Nanobody replacements against a phage gp6-like head-tail connector protein

Target, a bacterial phage gp6-like head-tail connector protein: MDELLKEFKARMKIYHSSEDDNLKMILAASKEEIQSLVGMFDLTEYPRGKELIFERGRYAYNDQLEYFYPNFQESILNISIDLMSAGEDNGN

Starting nanobody, numbered sequentially along the chain: EVQLQESGGGLVQAGGSLRLSCAASGSLSGYSLMGWYRQAPGKQREVVAVIVSGIGAKYVDSVKGRFTISRDNAKNTVYLQMNSLKPEDTAVYYCNVIPLGGRSAREWGKGTLVTVSS

The two are predicted to dock like this:
């Protein structure tokens, strides 16, 4: 979480810590929601999935969350089908 | 623990249609991501279609426009409607689900054989 928060703040250009608790809550909710939709993935190994977590986080921070899902519908579906293909290759 | 059973396969002529069913032993409400796969003789199992709850469905290019995945939560069943079938669609078809918080597609059913004759 701390590394994820650091990266998110850098992308958002937030250089203070006064909102860190709120940003952590946003990121945790975003990670949980995205992975519930597309499946679990390693954030270091699947940058497209991490980008989706960050984009949902950005929309939530800016009070625009209702626009995230229509705007990212295709990205969510593309990631879902790719992860299901990768899951097969890993097997048991 | 959910068990999955595929049905609806058979022998069909090219251009024909089949509807596959994937019946779950319990509620599918805990599963957002579901999909159909197929395995042709001598090939690796490949994803065919996915459905993401509340979001939509996505298909591989080789079946886009011909296959439709759907979900009936009341019947705990996922369907694959296959239209305009081609001999290259011949395979054993499997369904699977991804549990919330998990990524495993390890609960394979027995599959259902689809044979498309020319």
């Amino acid at each position: 979480m701390d590394e994820l928060l650091k990266e998110f703040k850098a992308r958002m250009k937030i250089y203070h810590s006064s909102e860190d608790d709120n940003l952590k809550m946003i990121l945790a909710a975003s990670k949980e929601e995205i992975q519930s939709l597309v499946g679990m993935f390693d954030l270091t190994e699947y940058p497209r999935g991490k980008e989706l977590i960050f984009e949902r986080g950005r929309y939530a921070y800016n009070d625009q969350l209702e626009y995230f899902y229509p705007n990212f519908q295709e990205s969510i579906l593309n990631i879902s089908i790719d992860l299901m293909s990768a899951g097969e290759d890993n097997g048991n | 623990e959910v068990q999955l059973q595929e049905s609806g396969g058979g022998l069909v002529q090219a251009g024909g249609s089949l509807r596959l069913s994937c019946a779950a032993s319990g509620s599918l409400s805990g599963y957002s991501l579901m999909g159909w796969y197929r395995q042709a003789p001598g090939k690796q199992r490949e994803v065919v279609a996915v459905i993401v709850s509340g979001i939509g469905a996505k298909y591989v290019d080789s079946v886009k426009g011909r296959f439709t995945i759907s979900r009936d939560n009341a019947k705990n069943t996922v369907y694959l409607q296959m239209n305009s079938l081609k001999p290259e669609d011949t395979a054993v078809y499997y369904c699977n689900v991804i549990p919330l918080g998990g990524r495993s597609a390890r609960e394979w059913g027995k599959g259902t054989l689809v044979t498309v004759s020319s």

All structures and binding effects here come from computation, not from measurement.

Step 1. Together, G35W, A57W and R106T rank far worse than the starting nanobody, which remains the incumbent, or best design so far. The binder's Gly35 and Ala57 only graze target Met84 and Leu77, and Arg106 has no steady partner. The variant cannot be placed reliably on the target, perhaps because the tryptophans lack room.

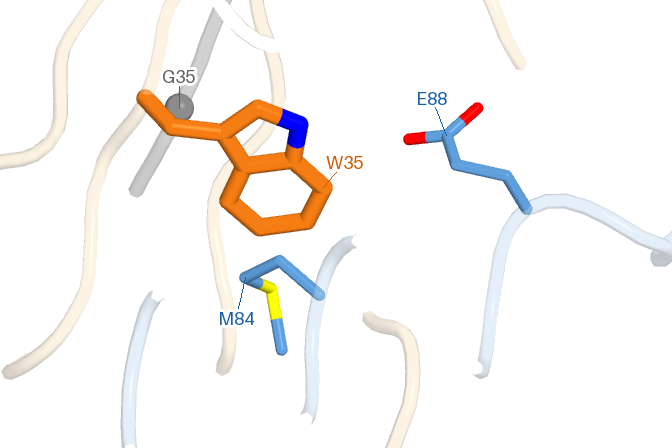
G35W near target Met84 and Glu88, with the old residue gray, the new orange and the target's residues blue. These views use one predicted model apiece and draw its polar contacts as dashes; a bond that most other predictions lack is treated as absent in the text.

Step 2. V50P is predicted to impair binding severely and is dropped. The binder's Val50, in CDR2, rests against target Ile81 and Met84, whereas proline yields no trustworthy pose. Its ring and missing backbone NH may distort the strand that presents this hydrophobic contact.

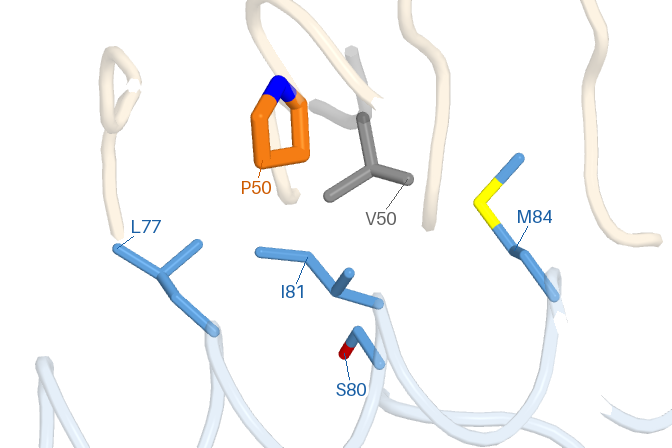
V50P beside target Leu77, Ser80, Ile81 and Met84.

Step 3. Combining G56F, L100W and R106Y brings a large predicted loss, so the incumbent stays. The binder's Gly56 brushes target Leu77, and Leu100 leans on target Ser36. With the aromatic replacements the binding mode becomes uncertain; bulk is a plausible cause, but no single ring can be blamed.

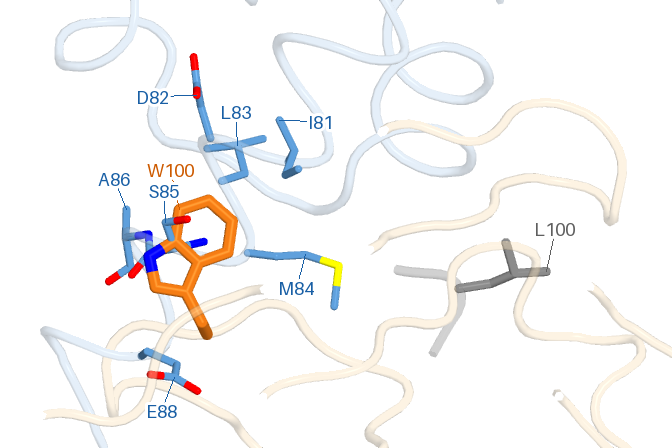
L100W, with the variant laid onto the incumbent's pose, and target residues Ile81 to Ala86 and Glu88.

Step 4. S32R, R103G and S104N are predicted to improve binding, and all enter the incumbent. In CDR1, Ser32 hydrogen-bonds to the backbone of target Ser36. The longer, positive Arg32 still bonds to that residue, packs against it and Leu37, and forms a salt bridge with target Glu33. In CDR3, Gly103 gives up arginine's contact with target Met40, and position 104 has no steady partner before or after. The charge pair is the likeliest explanation, though it is not tested alone.

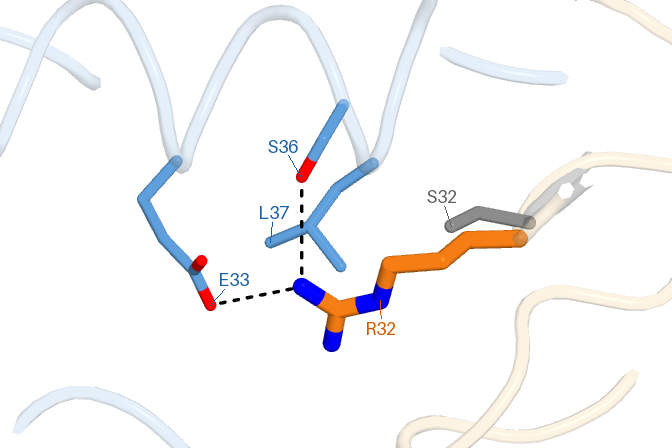
S32R with target Glu33, Ser36 and Leu37.

Step 5. The set G35M, V52E and Y59M ranks far worse and is discarded. The binder's Val52 lies against target Leu37 and Leu77, while Gly35 and Tyr59 make only glancing contact. No dependable pose emerges. Burying a glutamate between leucines would be costly, though the methionines may contribute too.

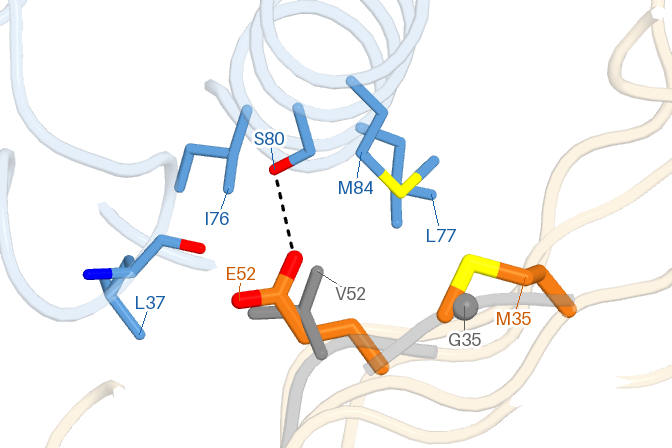
V52E and G35M with target Leu37, Ile76, Leu77, Ser80 and Met84.

Step 6. A large predicted loss follows R32M, I55T and G101I, and none is kept. Methionine cannot form Arg32's salt bridge to target Glu33, and threonine offers less nonpolar surface than Ile55, which nestles among target Leu37, Gln73, Ile76 and Leu77. The binder's Gly101 merely skims target Met40. The variant's placement is unreliable, so these explanations rest on the old contacts alone.

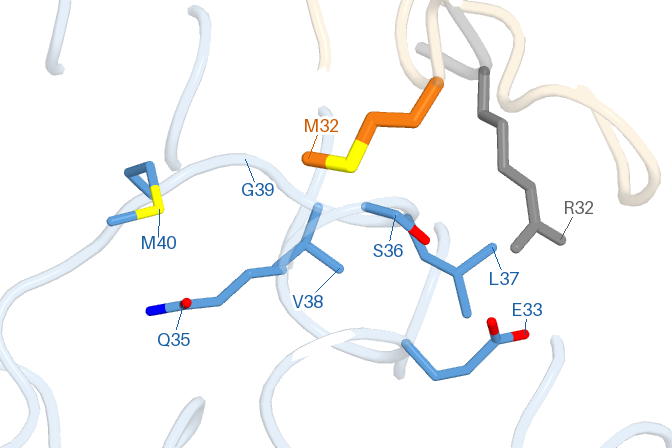
R32M, with the variant laid onto the incumbent's pose, near target Glu33 and Gln35 to Met40.

Step 7. G35Q on its own is predicted to weaken binding and is rejected. Glutamine reaches target Met84, which glycine hardly touches, but the binder's Val50 loses its contact with that methionine. A polar side chain seems to displace a better hydrophobic partner, so filling a gap need not help.

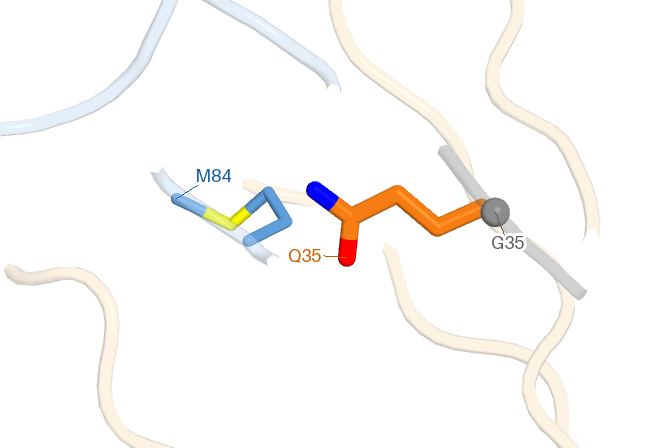
G35Q next to target Met84.

Step 8. I98L leaves predicted binding about the same, and the incumbent keeps isoleucine. In CDR3, Ile98 packs against target Met84, while leucine only brushes it. This contact appears to matter little here.

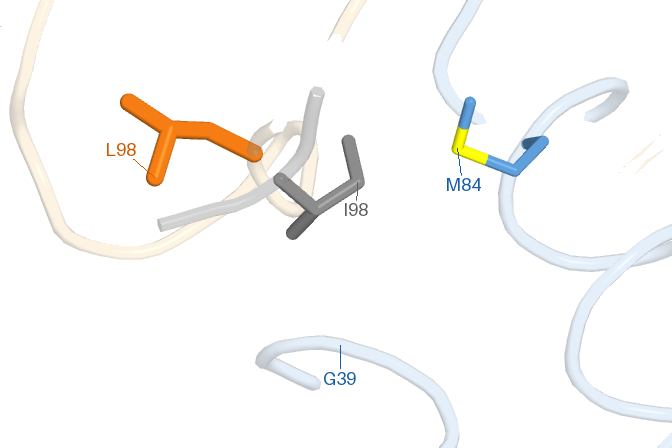
I98L with target Gly39 and Met84.

Step 9. With G56N, K58N and G101M, the design ranks far worse and is set aside. The binder's Lys58 lays its long chain across target Leu77 and Ile81 and hydrogen-bonds to Asn78. The shorter asparagine probably cannot do both jobs. However, two lightly touching glycines also change, and no convincing pose is available to separate the effects.

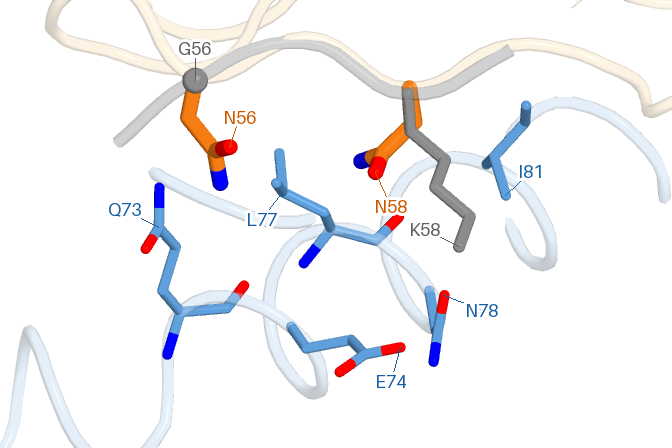
K58N and G56N, with the variant laid onto the incumbent's pose, near target Gln73, Glu74, Leu77, Asn78 and Ile81.

Step 10. P99V gives a predicted gain and joins the incumbent. Neither proline nor valine at this CDR3 position touches the target steadily, so contacts do not explain the result. Removing proline's backbone constraint may let the loop settle more favorably.

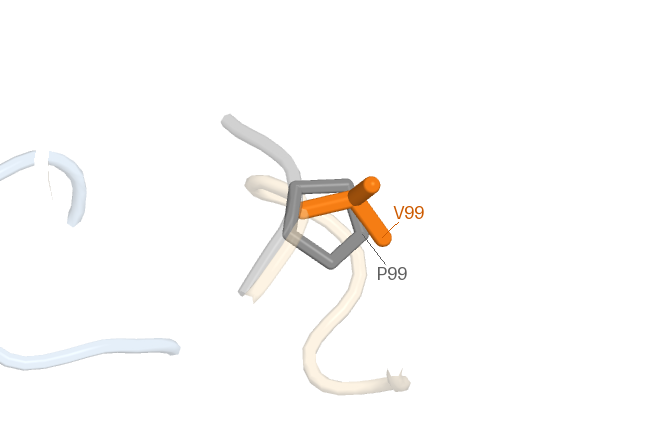
P99V, with no target residue close enough to be drawn.

Step 11. G35D, G56L and G101I are predicted to impair binding heavily, leaving the incumbent unchanged. These binder glycines sit lightly against target Met84, the Gln73 and Leu77 pair, and Met40, respectively. The variant has no well-defined pose. Crowding, lost backbone freedom or a charge beside Met84 could each be responsible.

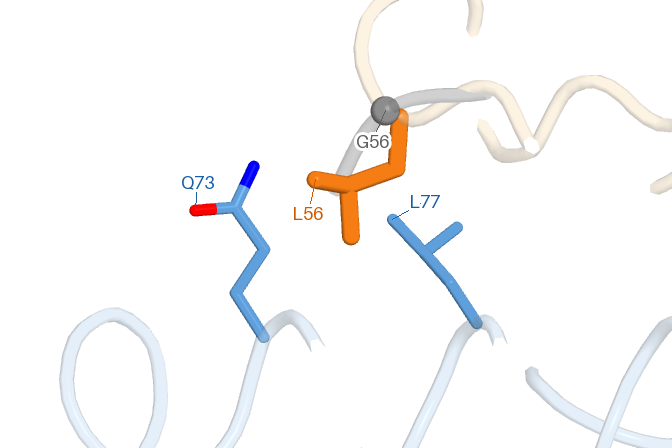
G56L, with the variant laid onto the incumbent's pose, near target Gln73 and Leu77.

Step 12. The combination of L33N, Y59V and I98L ranks better and becomes the incumbent. In CDR1, Leu33 packs against target Val38 and Met84; Asn33 instead hydrogen-bonds to target Ser80 and the backbone of Leu37. A polar group can suit a greasy site when it finds such partners. Val59 loses tyrosine's faint contact with target Ile81, and Leu98 meets target Gly39 instead of Met84. Elsewhere, binder Tyr37 gains a hydrogen bond to Met84's backbone, Ile55 reaches target Tyr69, and Val60 takes over from Val47 against Ile81. Since I98L alone was neutral, Asn33 is a plausible contributor, but the credit stays with the set.

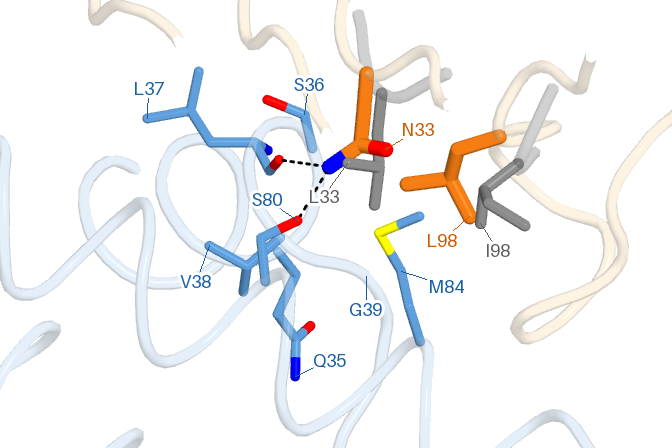
L33N and I98L with target Gln35 to Gly39, Ser80 and Met84.

Step 13. R32Y, L100E and R106G produce a large predicted loss and are not adopted. Tyr32 still touches target Leu37 but lacks arginine's salt bridge to Glu33 and hydrogen bond to Ser36. Glu100 lets go of Ser36, and Gly106 loses the contact Arg106 now makes with target Met84. The binder's Tyr37 also loses its bond to Met84, and Asn104 its packing on target Gly39 and Met40. The damage is probably shared.

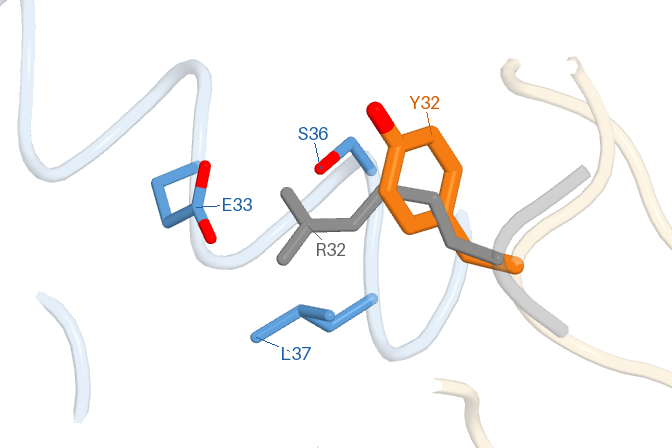
R32Y with target Glu33, Ser36 and Leu37.

Step 14. Binding is predicted to weaken with V50T, S53Q and G56N, so the incumbent holds. Thr50 keeps valine's contact with target Ile81 and hydrogen-bonds to Ser80, but gives up Met84. Binder positions 53 and 56 remain marginal, while Ile55 loses its backbone hydrogen bond to target Gln73. The new polar contact apparently does not repay these losses.

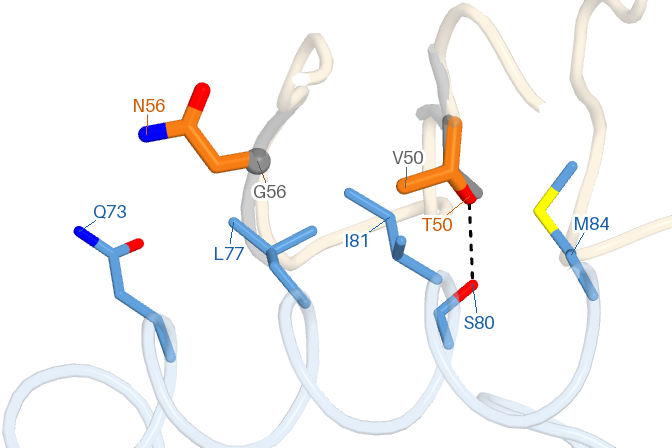
V50T and G56N with target Gln73, Leu77, Ser80, Ile81 and Met84.

Step 15. L100G, G103R and N104S rank about level with the incumbent, which is retained. Gly100 loses leucine's contact with target Ser36, and Ser104 loses the packing on target Gly39 and Met40, and the bond to Met40's backbone, that Asn104 has acquired. Position 103 trades a graze of Met40 for one of target Asn92. This stretch of CDR3 seems to contribute little, and undoing two replacements from step 4 without penalty points again to Arg32.

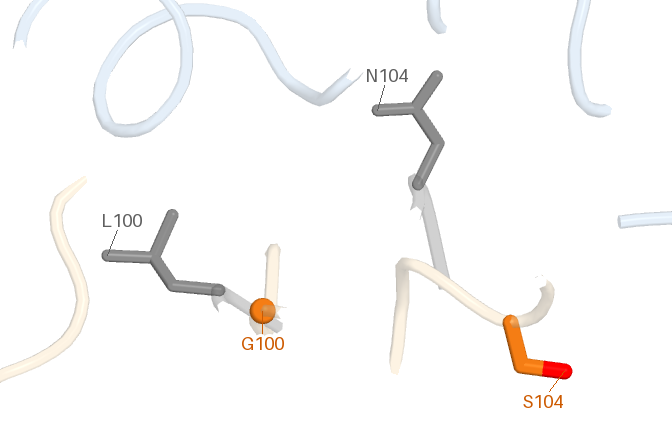
N104S and L100G, with the old binder laid onto the new pose and no target residue close enough to be drawn.

Step 16. The variant with V50Y, L100M and R106K ranks far worse and is abandoned. Tyr50 adds target Ser80 to valine's contacts, Met100 stays on target Ser36, and Lys106 stays on target Met84, adding a bond to its backbone. Binder Arg32, Val47 and Trp108 gain contacts too. Yet binder Tyr37 and Val47 stop packing on Met84, and Val47 leaves target Ser85. The large ring may pry the framework away from this helix.

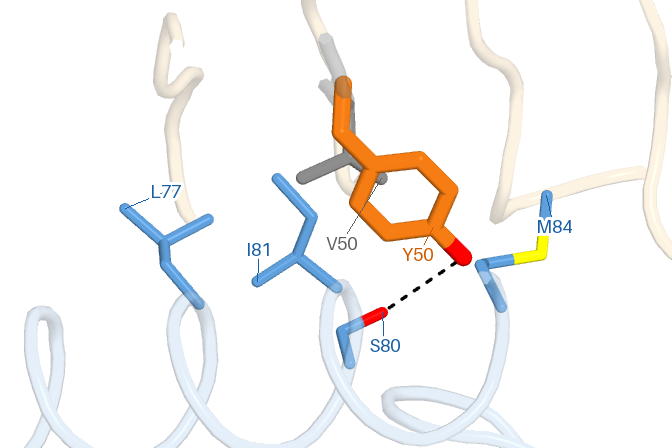
V50Y with target Leu77, Ser80, Ile81 and Met84.

Step 17. N33G alone is predicted to weaken binding sharply, and asparagine stays. Glycine forfeits the hydrogen bonds to target Leu37 and Ser80. Binder Tyr37 loses its bond to target Met84, and Leu98 and Asn104 leave target Gly39, although Leu98 picks up Met84. Asn33 appears to hold its neighbors in place as well as making its own bonds.

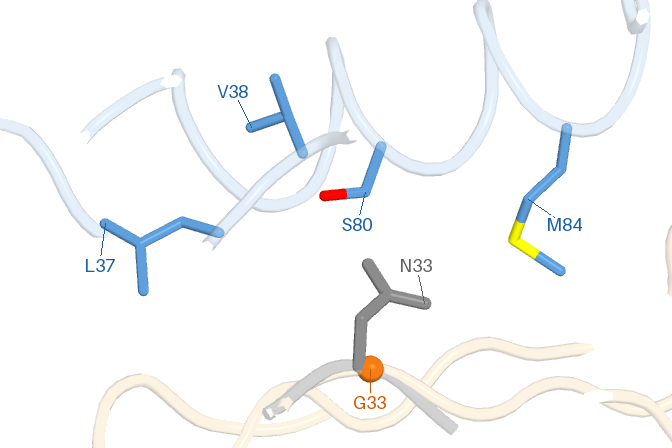
N33G with target Leu37, Val38, Ser80 and Met84.

The best design is the incumbent from step 12, carrying S32R, L33N, Y59V, I98L, P99V, R103G and S104N. It ranks far better than the start, and its modelled interface is confident.

Final sequence: EVQLQESGGGLVQAGGSLRLSCAASGSLSGYRNMGWYRQAPGKQREVVAVIVSGIGAKVVDSVKGRFTISRDNAKNTVYLQMNSLKPEDTAVYYCNVLVLGGGNAREWGKGTLVTVSS

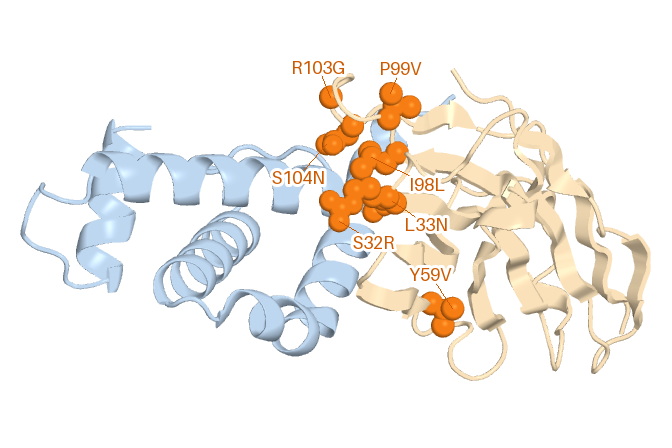
The final complex, with the target pale blue, the binder pale orange and the side chains that differ from the start as orange spheres.

Against this target, the predictions favor compact hydrophobic side chains on the helical surface formed by Leu37, Leu77, Ile81 and Met84. Binder Val50, Val52 and Ile55 supply them, supported by framework Tyr37, Val47 and Val60. Polar groups are favored where they have specific partners: a long positive side chain at binder position 32 for target Glu33 and Ser36, asparagine at 33 for Ser80 and the Leu37 backbone, and lysine at 58 for Glu74 and Asn78. In CDR3, valine is preferred to proline at 99, while positions 100, 103 and 104 tolerate some change.

The predictions argue against glycine at binder position 33, glutamine at 35 and proline at 50, each tested alone. Less directly, they discourage any enlargement of binder Gly35, Gly56 or Gly101, polar or bulky side chains at 50, a charge at 52, and removal of the positive charges at 32 and 58.